User: The target is a Bro-N domain-containing protein from the Bacillus cereus group, possibly a single domain of it: MEKLQVFNHSEFGLLRVIQLDGQEMFDLENAAWSLGYTKVAKGRMYLRKDRINKVIQKADISVVVRDGQPYITEDGLYEFIFEAGTDKSK

The starting nanobody is: QVQLQESGGGLVQAGGSLRLSCAASGNIRRIAEYGWYRQAPGKERELVASISSDGSTNYADSVKGRFTISRDNAKNTVYLQMNSLKPEDTAVYYCAANLFVSRRDRDDSAGSWLYWGQGTQVTVSS

The predicted pose of the binder on its target:
């Protein structure tokens, strides 16, 4: 059914990709880690879920859940890349 | 916009049961996870239970085996069945929702949730 692949982005590292109805879908959890949507709390790194939620809401991104993992389209991934770069420019 | 409305709270004797409901309305099709939080006087909000869009559930250790979270997609309602209630379960219970789920990263802080209800009081007398 869905084939799990790994995409090696030159700047952000390994991204998990699946095929869903002939369209590539990117693992959002994996992408968020790679793009730096993270924070440190109690000496551990966590996802910045507040930022992730805001990006999804702002860009009206469709998130598909499969086996407990969130996936987005390539267009959705570009929105996350854009927002990460905007924050990093500070 | 998403609105969450809790109901079903009240006064109950220890050992009793209550079922809380959380009705969701608005742009709810993108909600990936619902959660129940509670806040006792003088304490921080704590996660009680959560349920993701794929049906996966998670429970705080203090309520495992006594509480059950479930959802009815036709009614856009999330339930918390609370059995064998104890006085320490006394709190305001809040429904929460997110557009994102992460199995790997379980940050239970209240700031990690996008939408909140107004809360419903549960009081368990000894």
């Amino acid at each position: 059914m869905e084939k799990l692949q790994v995409f090696n982005h030159s700047e952000f590292g390994l991204l998990r990709v699946i095929q869903l109805d002939g369209q590539e879908m990117f693992d959002l959890e994996n992408a968020a880690w790679s793009l730096g949507y993270t924070k440190v709390a109690k000496g551990r790194m966590y996802l910045r879920k507040d930022r992730i939620n805001k990006v999804i809401q702002k860009a009206d991104i469709s998130v598909v859940v499969r086996d407990g993992q969130p996936y987005i389209t390539e267009d959705g991934l570009y929105e996350f890349i854009f927002e990460a770069g905007t924050d990093k420019s500070k | 916009q998403v609105q969450l409305q809790e109901s079903g709270g009240g006064l109950v004797q220890a050992g009793g049961s209550l079922r809380l409901s959380c009705a969701a309305s608005g742009n709810i099709r993108r909600i990936a996870e619902y959660g129940w939080y509670r806040q006792a006087p003088g304490k921080e909000r704590e996660l009680v239970a959560s349920i993701s869009s794929d049906g996966s559930t998670n429970y705080a250790d203090s309520v495992k085996g006594r509480f059950t979270i479930s959802r009815d997609n036709a009614k856009n309602t999330v339930y918390l069945q609370m059995n064998s209630l104890k006085p320490e379960d006394t709190a305001v219970y809040y429904c929460a929702a997110n557009l994102f789920v992460s199995r790997r990263d379980r940050d239970d802080s209240a700031g990690s949730w996008l939408y909140w209800g107004q809360g419903t009081q549960v009081t368990v007398s000894s």

Where do they meet?

Model: The structures are predicted, and every outcome comes from comparing computed interface scores rather than from measurement. Numbering is sequential along each chain, not by an antibody scheme.

The binder's CDR3 supplies most contacts. Its Phe100 sits among target Leu28, Leu47, Lys49, Ile52, Ile56 and Pro70, a largely hydrophobic patch, while other parts of the loop reach the target's polar Glu29, Lys39, Asn53 and Gln57. CDR1 meets target Asp60 and Ser62, and CDR2 lies by target Val65 and Gly68.

User: What happens with glycine in place of both Phe100 and Val101, and valine in place of Tyr115, all in CDR3?

Model: This mutant ranks far worse than its parent, the starting design. In the parent, Phe100 covers the hydrophobic patch, Val101 rests on target Val65 and Tyr115 hydrogen-bonds to target Gln57. The mutant cannot be placed reliably. Lost nonpolar surface and a floppier loop are plausible causes, though the changes cannot be separated.

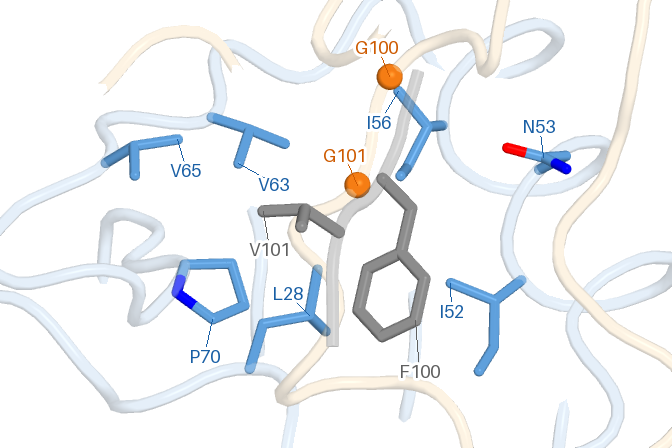
Glycine in place of Phe100 and Val101, overlaid on the parent's pose near target Leu28, Ile56 and Val65, with old side chains gray, new ones orange and target residues blue. Here and below, any dashes link polar atoms that lie close in one sampled model; a bond that most other predictions lack is treated as absent in the text.

User: And leucine in place of Phe100, with lysine in place of Arg104 in CDR3?

Model: The calculation strongly disfavors the pair. The parent's Arg104 lies against target Glu29 and bonds to it through the backbone, but the mutant has no dependable pose. Both changes keep their chemical class, so side-chain shape may matter at either position.

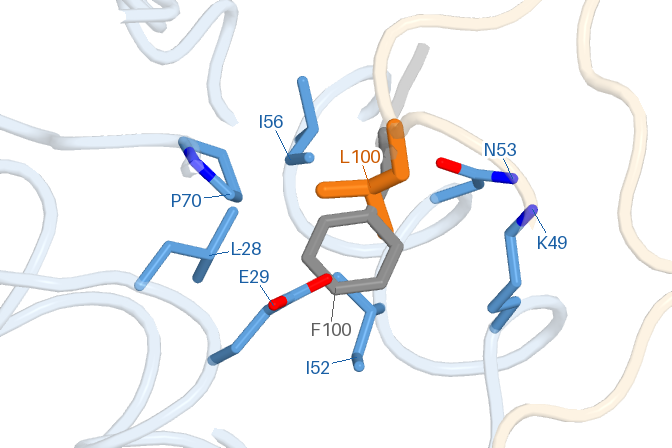
Leucine in place of Phe100, near target Leu28, Ile52 and Pro70.

User: What about valine in place of CDR2's Ser53 and tyrosine in place of Phe100?

Model: It is predicted to bind worse. Tyr100 keeps much of the patch and hydrogen-bonds to target Glu29. However, Val53 loses serine's faint touch on target Val65, and binder Asp54 lets go of target Val65 and Gly68. The new bonding apparently does not offset the losses.

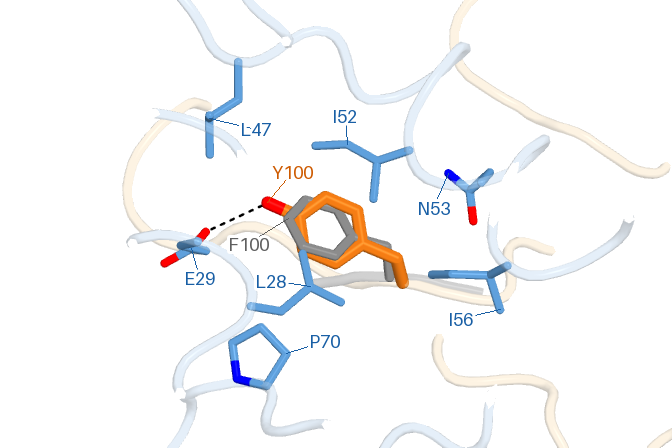
Tyrosine in place of Phe100, near target Leu28, Glu29 and Ile52.

User: How does tyrosine in place of Arg104 fare, with leucine in place of CDR3's Ser112?

Model: It is far inferior by the score. The parent's Ser112 rests on target Lys49, its backbone bonded to target Asn53. Leucine might crowd that spot, or tyrosine might disturb the contact with target Glu29, but there is no trustworthy pose to check.

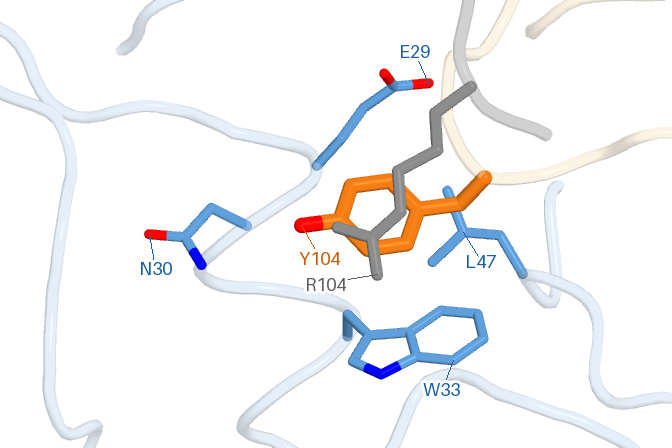
Tyrosine in place of Arg104, near target Glu29 and Trp33.

User: What of lysine in place of Arg30 in CDR1 and serine in place of Asn98 in CDR3?

Model: This ranks better and becomes the parent. Lys30 keeps the salt bridge to target Asp60 and trades arginine's contacts with target Ser62 for a hydrogen bond to the Asp60 backbone. Ser98 preserves the bond to target Asn53 with a smaller side chain. Elsewhere, binder Asp105 moves from target Leu47 to Trp33. Either change could account for the gain.

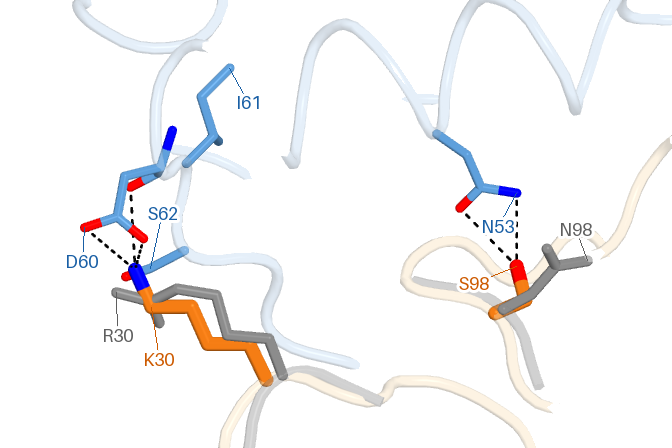
Lysine in place of Arg30 and serine in place of Asn98, near target Asn53, Asp60 and Ser62.

User: And isoleucine in place of Arg104, with phenylalanine in place of Tyr115?

Model: The calculation disfavors it. In this parent, Arg104 forms a salt bridge with target Glu29, whereas isoleucine offers only packing and a backbone bond. Phe115 lacks the hydroxyl that bonds to target Gln57 and merely grazes it. Both polar losses may contribute.

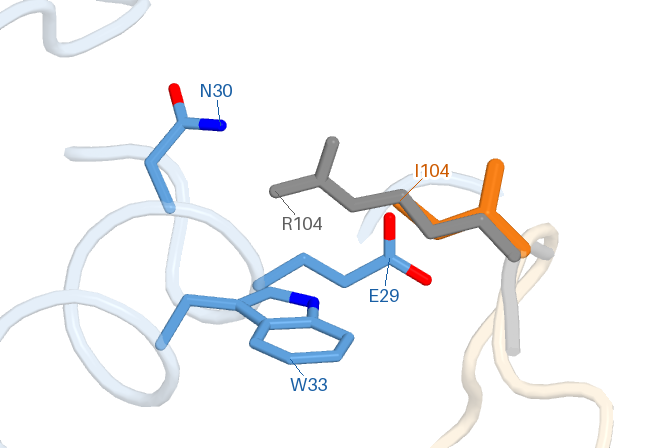
Isoleucine in place of Arg104, near target Glu29 and Trp33.

User: What about alanine in place of Val101 and glutamate in place of Asp107, both in CDR3?

Model: It ranks worse. Glu107 retains the salt bridge to target Lys39, but Ala101 no longer reaches target Val65, and binder Arg104 loses its bridge to target Glu29. The smaller hydrophobic side chain is a reasonable suspect, though the longer acid could also displace the loop.

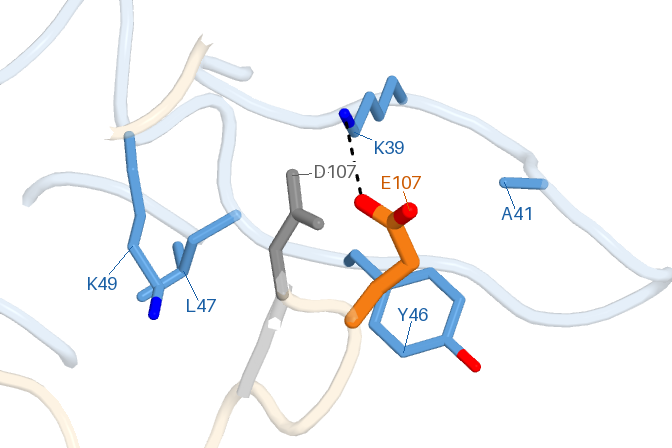
Glutamate in place of Asp107, near target Lys39 and Tyr46.

User: How about arginine in place of CDR2's Asp54 and tryptophan in place of Phe100?

Model: It is predicted to bind far worse. Asp54 bonds to the backbone of target Asp67 and Gly68, while arginine finds no lasting partner. Trp100 stays on the patch but loses target Leu47 and Ile56. The binder shifts, breaking the links from its Lys30 to target Asp60 and its Ser98 to target Asn53. The larger ring may not fit the original arrangement.

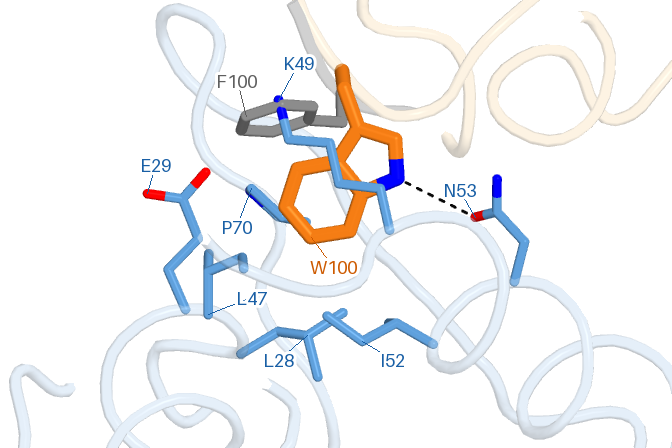
Tryptophan in place of Phe100, near target Leu28, Ile52 and Pro70, with the parent overlaid on the new pose.

User: And tyrosine in place of Ser98, with glutamine in place of CDR3's Leu114?

Model: The mutant is far inferior by the score. In the parent, Ser98 bonds to target Asn53, and Leu114 lies across target Asn53, Lys54 and Gln57. No reliable pose emerges, perhaps because a bulky ring crowds this helix or glutamine packs less well against it.

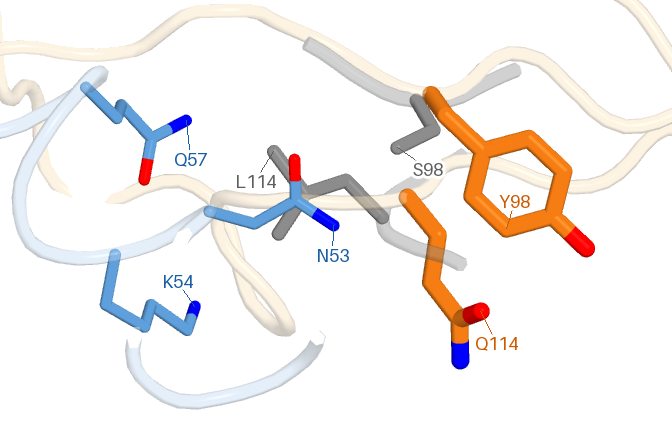
Tyrosine in place of Ser98 and glutamine in place of Leu114, overlaid on the parent's pose near target Asn53, Lys54 and Gln57.

User: What does tyrosine in place of CDR1's Ala32 do, with alanine in place of Ser98?

Model: It ranks far worse. The parent's Ala32 only brushes target Val65, and tyrosine may be too large there. Ala98 cannot make serine's side-chain bond to target Asn53. Both explanations are inferences, as the mutant's placement is uncertain.

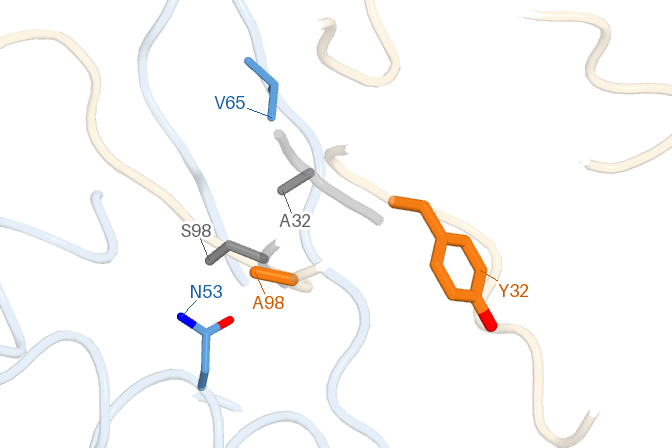
Tyrosine in place of Ala32 and alanine in place of Ser98, near target Asn53 and Val65.

User: What about tyrosine in place of Leu99 and lysine in place of Arg106, both in CDR3?

Model: It ranks about level, so the parent stays. Like leucine, Tyr99 lies on target Ile56 and Gln57 with its backbone bonded to target Asn53. Lys106 avoids arginine's close approach to the like-charged target Lys49, but binder Phe100 loses target Ile56 and binder Arg104 loses its salt bridge. These effects may cancel.

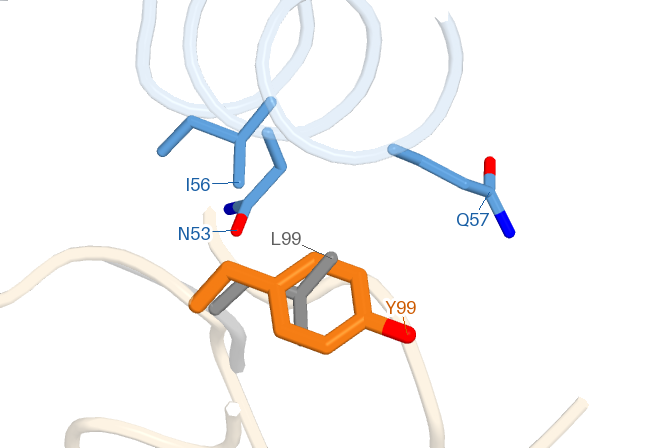
Tyrosine in place of Leu99, near target Asn53, Ile56 and Gln57.

User: Also in CDR3, what of threonine in place of Ser102, phenylalanine in place of Asp105 and aspartate in place of Gly111?

Model: The score is essentially unchanged, and none is kept. Thr102 preserves the hydrogen bond to target Glu29, and position 111 still just skims target Asp50. Phe105 keeps target Trp33 and adds target Tyr46 and Leu47, including a bond between backbones at Leu47. The extra contacts bring no evident net gain.

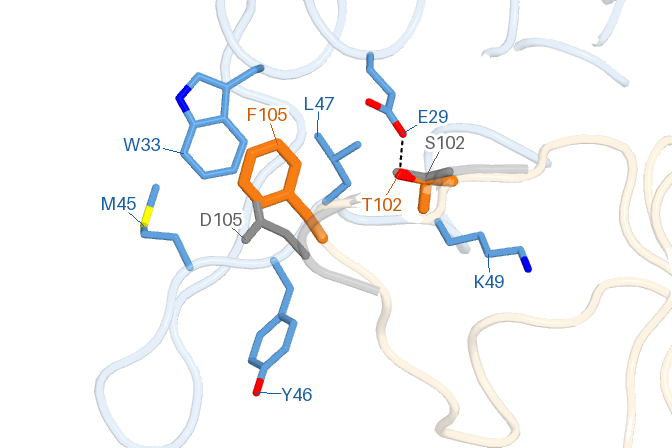
Phenylalanine in place of Asp105 and threonine in place of Ser102, near target Glu29, Trp33, Tyr46 and Leu47.

User: And aspartate in place of both Leu99 and Leu114, with glycine in place of Ser112?

Model: The calculation heavily disfavors it. Both leucines cover the target helix carrying Asn53 and Gln57, and the mutant has no credible pose. Putting charges where nonpolar side chains pack is probably costly, because they must shed water. The glycine's own effect cannot be read here.

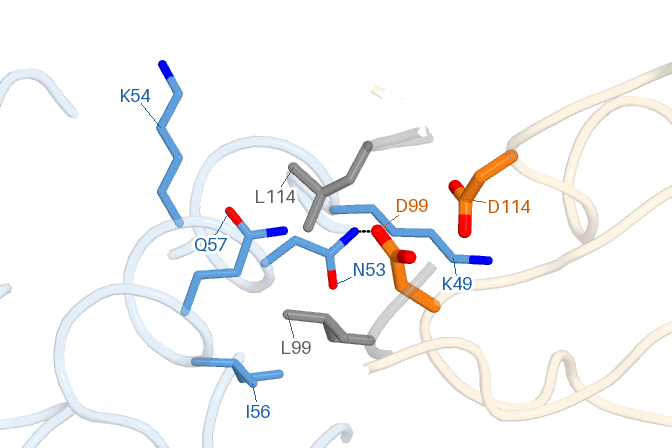
Aspartate in place of Leu99 and Leu114, near target Asn53, Ile56 and Gln57.

User: How does histidine in place of CDR3's Arg103 fare, with phenylalanine in place of Arg104?

Model: It is inferior by the score. His103 keeps the backbone bond to target Glu29 but bonds to the backbone of target Gly68 instead of Asp67. Phe104 hardly reaches target Glu29 and cannot form arginine's salt bridge, which may be the greater loss.

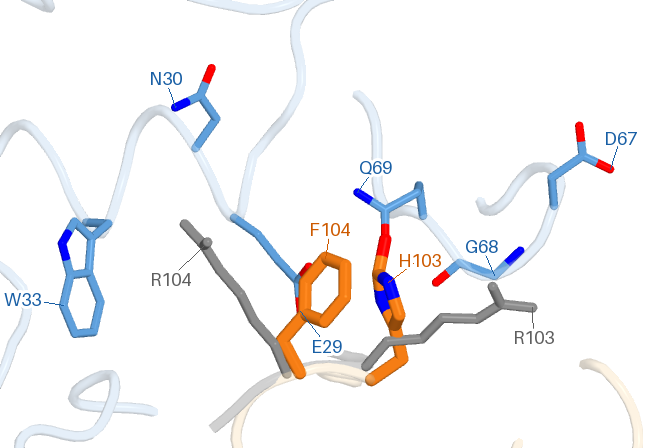
Histidine in place of Arg103 and phenylalanine in place of Arg104, near target Glu29, Asp67 and Gly68.

User: What about glycine in place of CDR2's Ser52 and isoleucine in place of Leu99?

Model: It is predicted to bind much worse. The binder repositions, and its residue 99 leaves target Asn53, Ile56 and Gln57 for Val63 and Pro70. Binder Lys30 loses target Asp60, and Gly52 lacks serine's slight contact with target Val65. Branching next to the backbone, absent in leucine and tyrosine, may suit position 99 poorly, though glycine could also loosen CDR2.

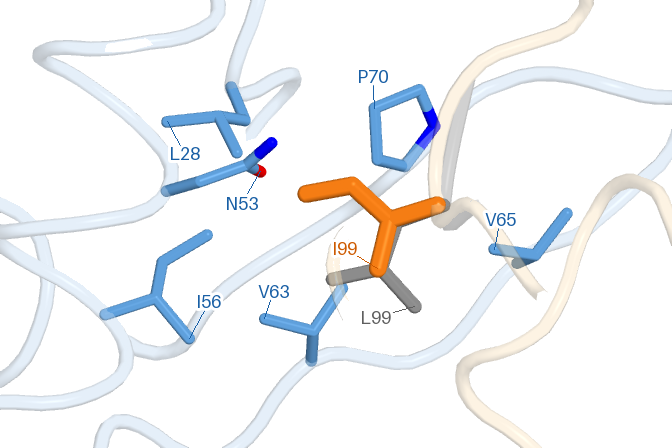
Isoleucine in place of Leu99, near target Ile56, Val63 and Pro70, with the parent overlaid on the new pose.

User: And tyrosine in place of Asp105, with glycine in place of Ser112?

Model: The calculation favors this mutant, which becomes the parent. Tyr105 stays on target Trp33, a natural partner for a ring, and gains a bond between backbones with target Leu47. Gly112 keeps the backbone bond to target Asn53, although it and binder Phe100 lose target Lys49. Phenylalanine at 105 makes similar contacts in a level mutant, so the ring cannot simply take the credit. Glycine's presence here also points to the aspartates as the problem in the earlier triple change.

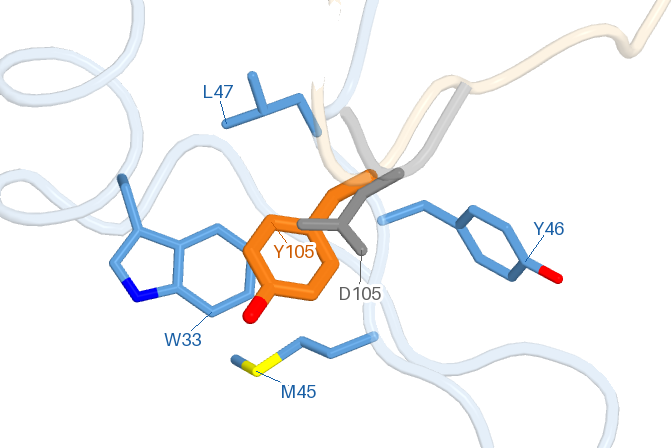
Tyrosine in place of Asp105, near target Trp33, Tyr46 and Leu47.

User: What of tyrosine in place of Arg104 and threonine in place of Gly112?

Model: It ranks far worse. Tyr104 leans on target Glu29 and Gln69 but loses the backbone bond to Glu29, while Thr112 loses the one to target Asn53. This echoes the earlier tyrosine and leucine pair, suggesting that one or both positions accept such shapes poorly.

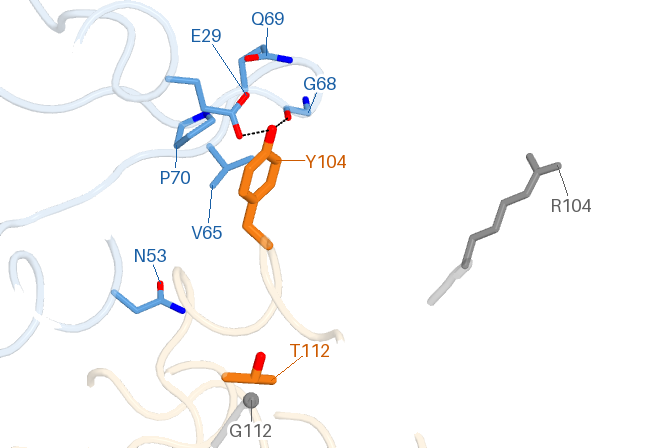
Tyrosine in place of Arg104 and threonine in place of Gly112, near target Glu29, Asn53 and Gln69, with the parent overlaid on the new pose.

User: How about asparagine in place of Ala32, isoleucine in place of CDR2's Ser56 and serine in place of Gly111?

Model: It is superior by the score, and all three carry forward. Where alanine only brushes target Val65, Asn32 packs against it and hydrogen-bonds to the backbone of target Val63. Binder positions 56 and 111 remain marginal, near target Gly68 and Asp50 respectively. Binder Lys30 gains target Ser62, and Phe100 regains target Lys49. Asn32 offers the most visible explanation, but its effect is not isolated.

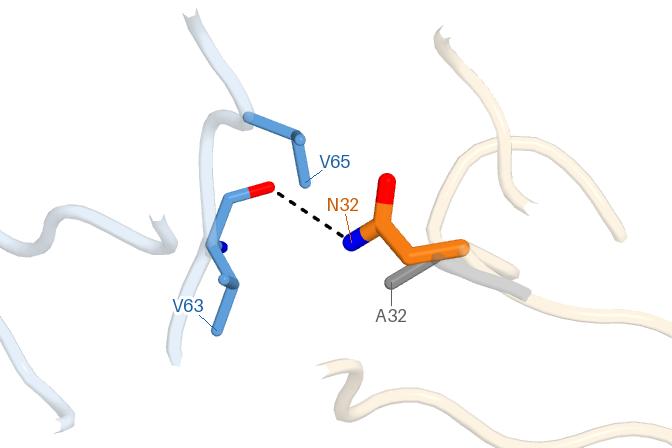
Asparagine in place of Ala32, near target Val63 and Val65.

User: And asparagine in place of Asp54, with tyrosine in place of Arg103?

Model: It is strongly disfavored by the calculation. In the parent, Asp54 bonds to the backbone of target Gly68, and Arg103 to that of target Asp67. The mutant yields no convincing pose, possibly because both holds on this target loop are disturbed together.

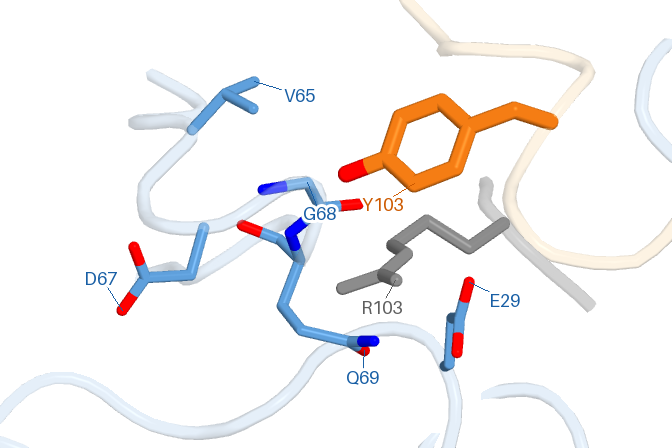
Tyrosine in place of Arg103, overlaid on the parent's pose near target Glu29, Asp67 and Gly68.

User: Which design ranks best overall?

Model: The current parent, which is predicted to bind far better than the start: QVQLQESGGGLVQAGGSLRLSCAASGNIRKINEYGWYRQAPGKERELVASISSDGITNYADSVKGRFTISRDNAKNTVYLQMNSLKPEDTAVYYCAASLFVSRRYRDDSASGWLYWGQGTQVTVSS

It carries Lys30, Asn32, Ile56, Ser98, Tyr105, Ser111 and Gly112. Its confidently modelled interface also shows binder Glu33 in a salt bridge with target Lys49, and binder Tyr105 against target Tyr46.

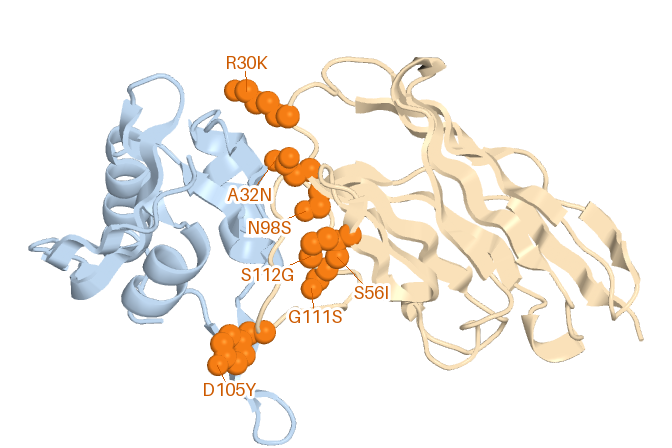
The final complex, with the target pale blue, the binder pale orange and side chains that differ from the start as orange spheres.

User: What does this target want from a binder?

Model: Since the changes come in groups, preferences at single positions are inferences. The predictions favor a hydrophobic CDR3 core: Phe100 on the patch around target Leu28, Ile52 and Pro70, Val101 on target Val65, and Leu99 and Leu114 along the target helix. Tyrosine appears tolerated at 99.

Around that core, they favor small residues bonding to target Asn53, namely Ser98 and Gly112, and accommodate an aromatic at 105 beside target Trp33. The favored polar contacts pair Lys30 with target Asp60, Asp107 with target Lys39, Tyr115 with target Gln57, and Arg103 and Arg104 with target Glu29, while Asn32 and Asp54 bond to the target's backbone.

The predictions disfavor mutants that replace Phe100 or Arg104, even conservatively, shrink Val101, or add bulk at 98 or 112. They also weigh against isoleucine at 99, acids at 99 and 114, and giving up the bonds that Asp54 and Arg103 make to the target loop at Asp67 and Gly68.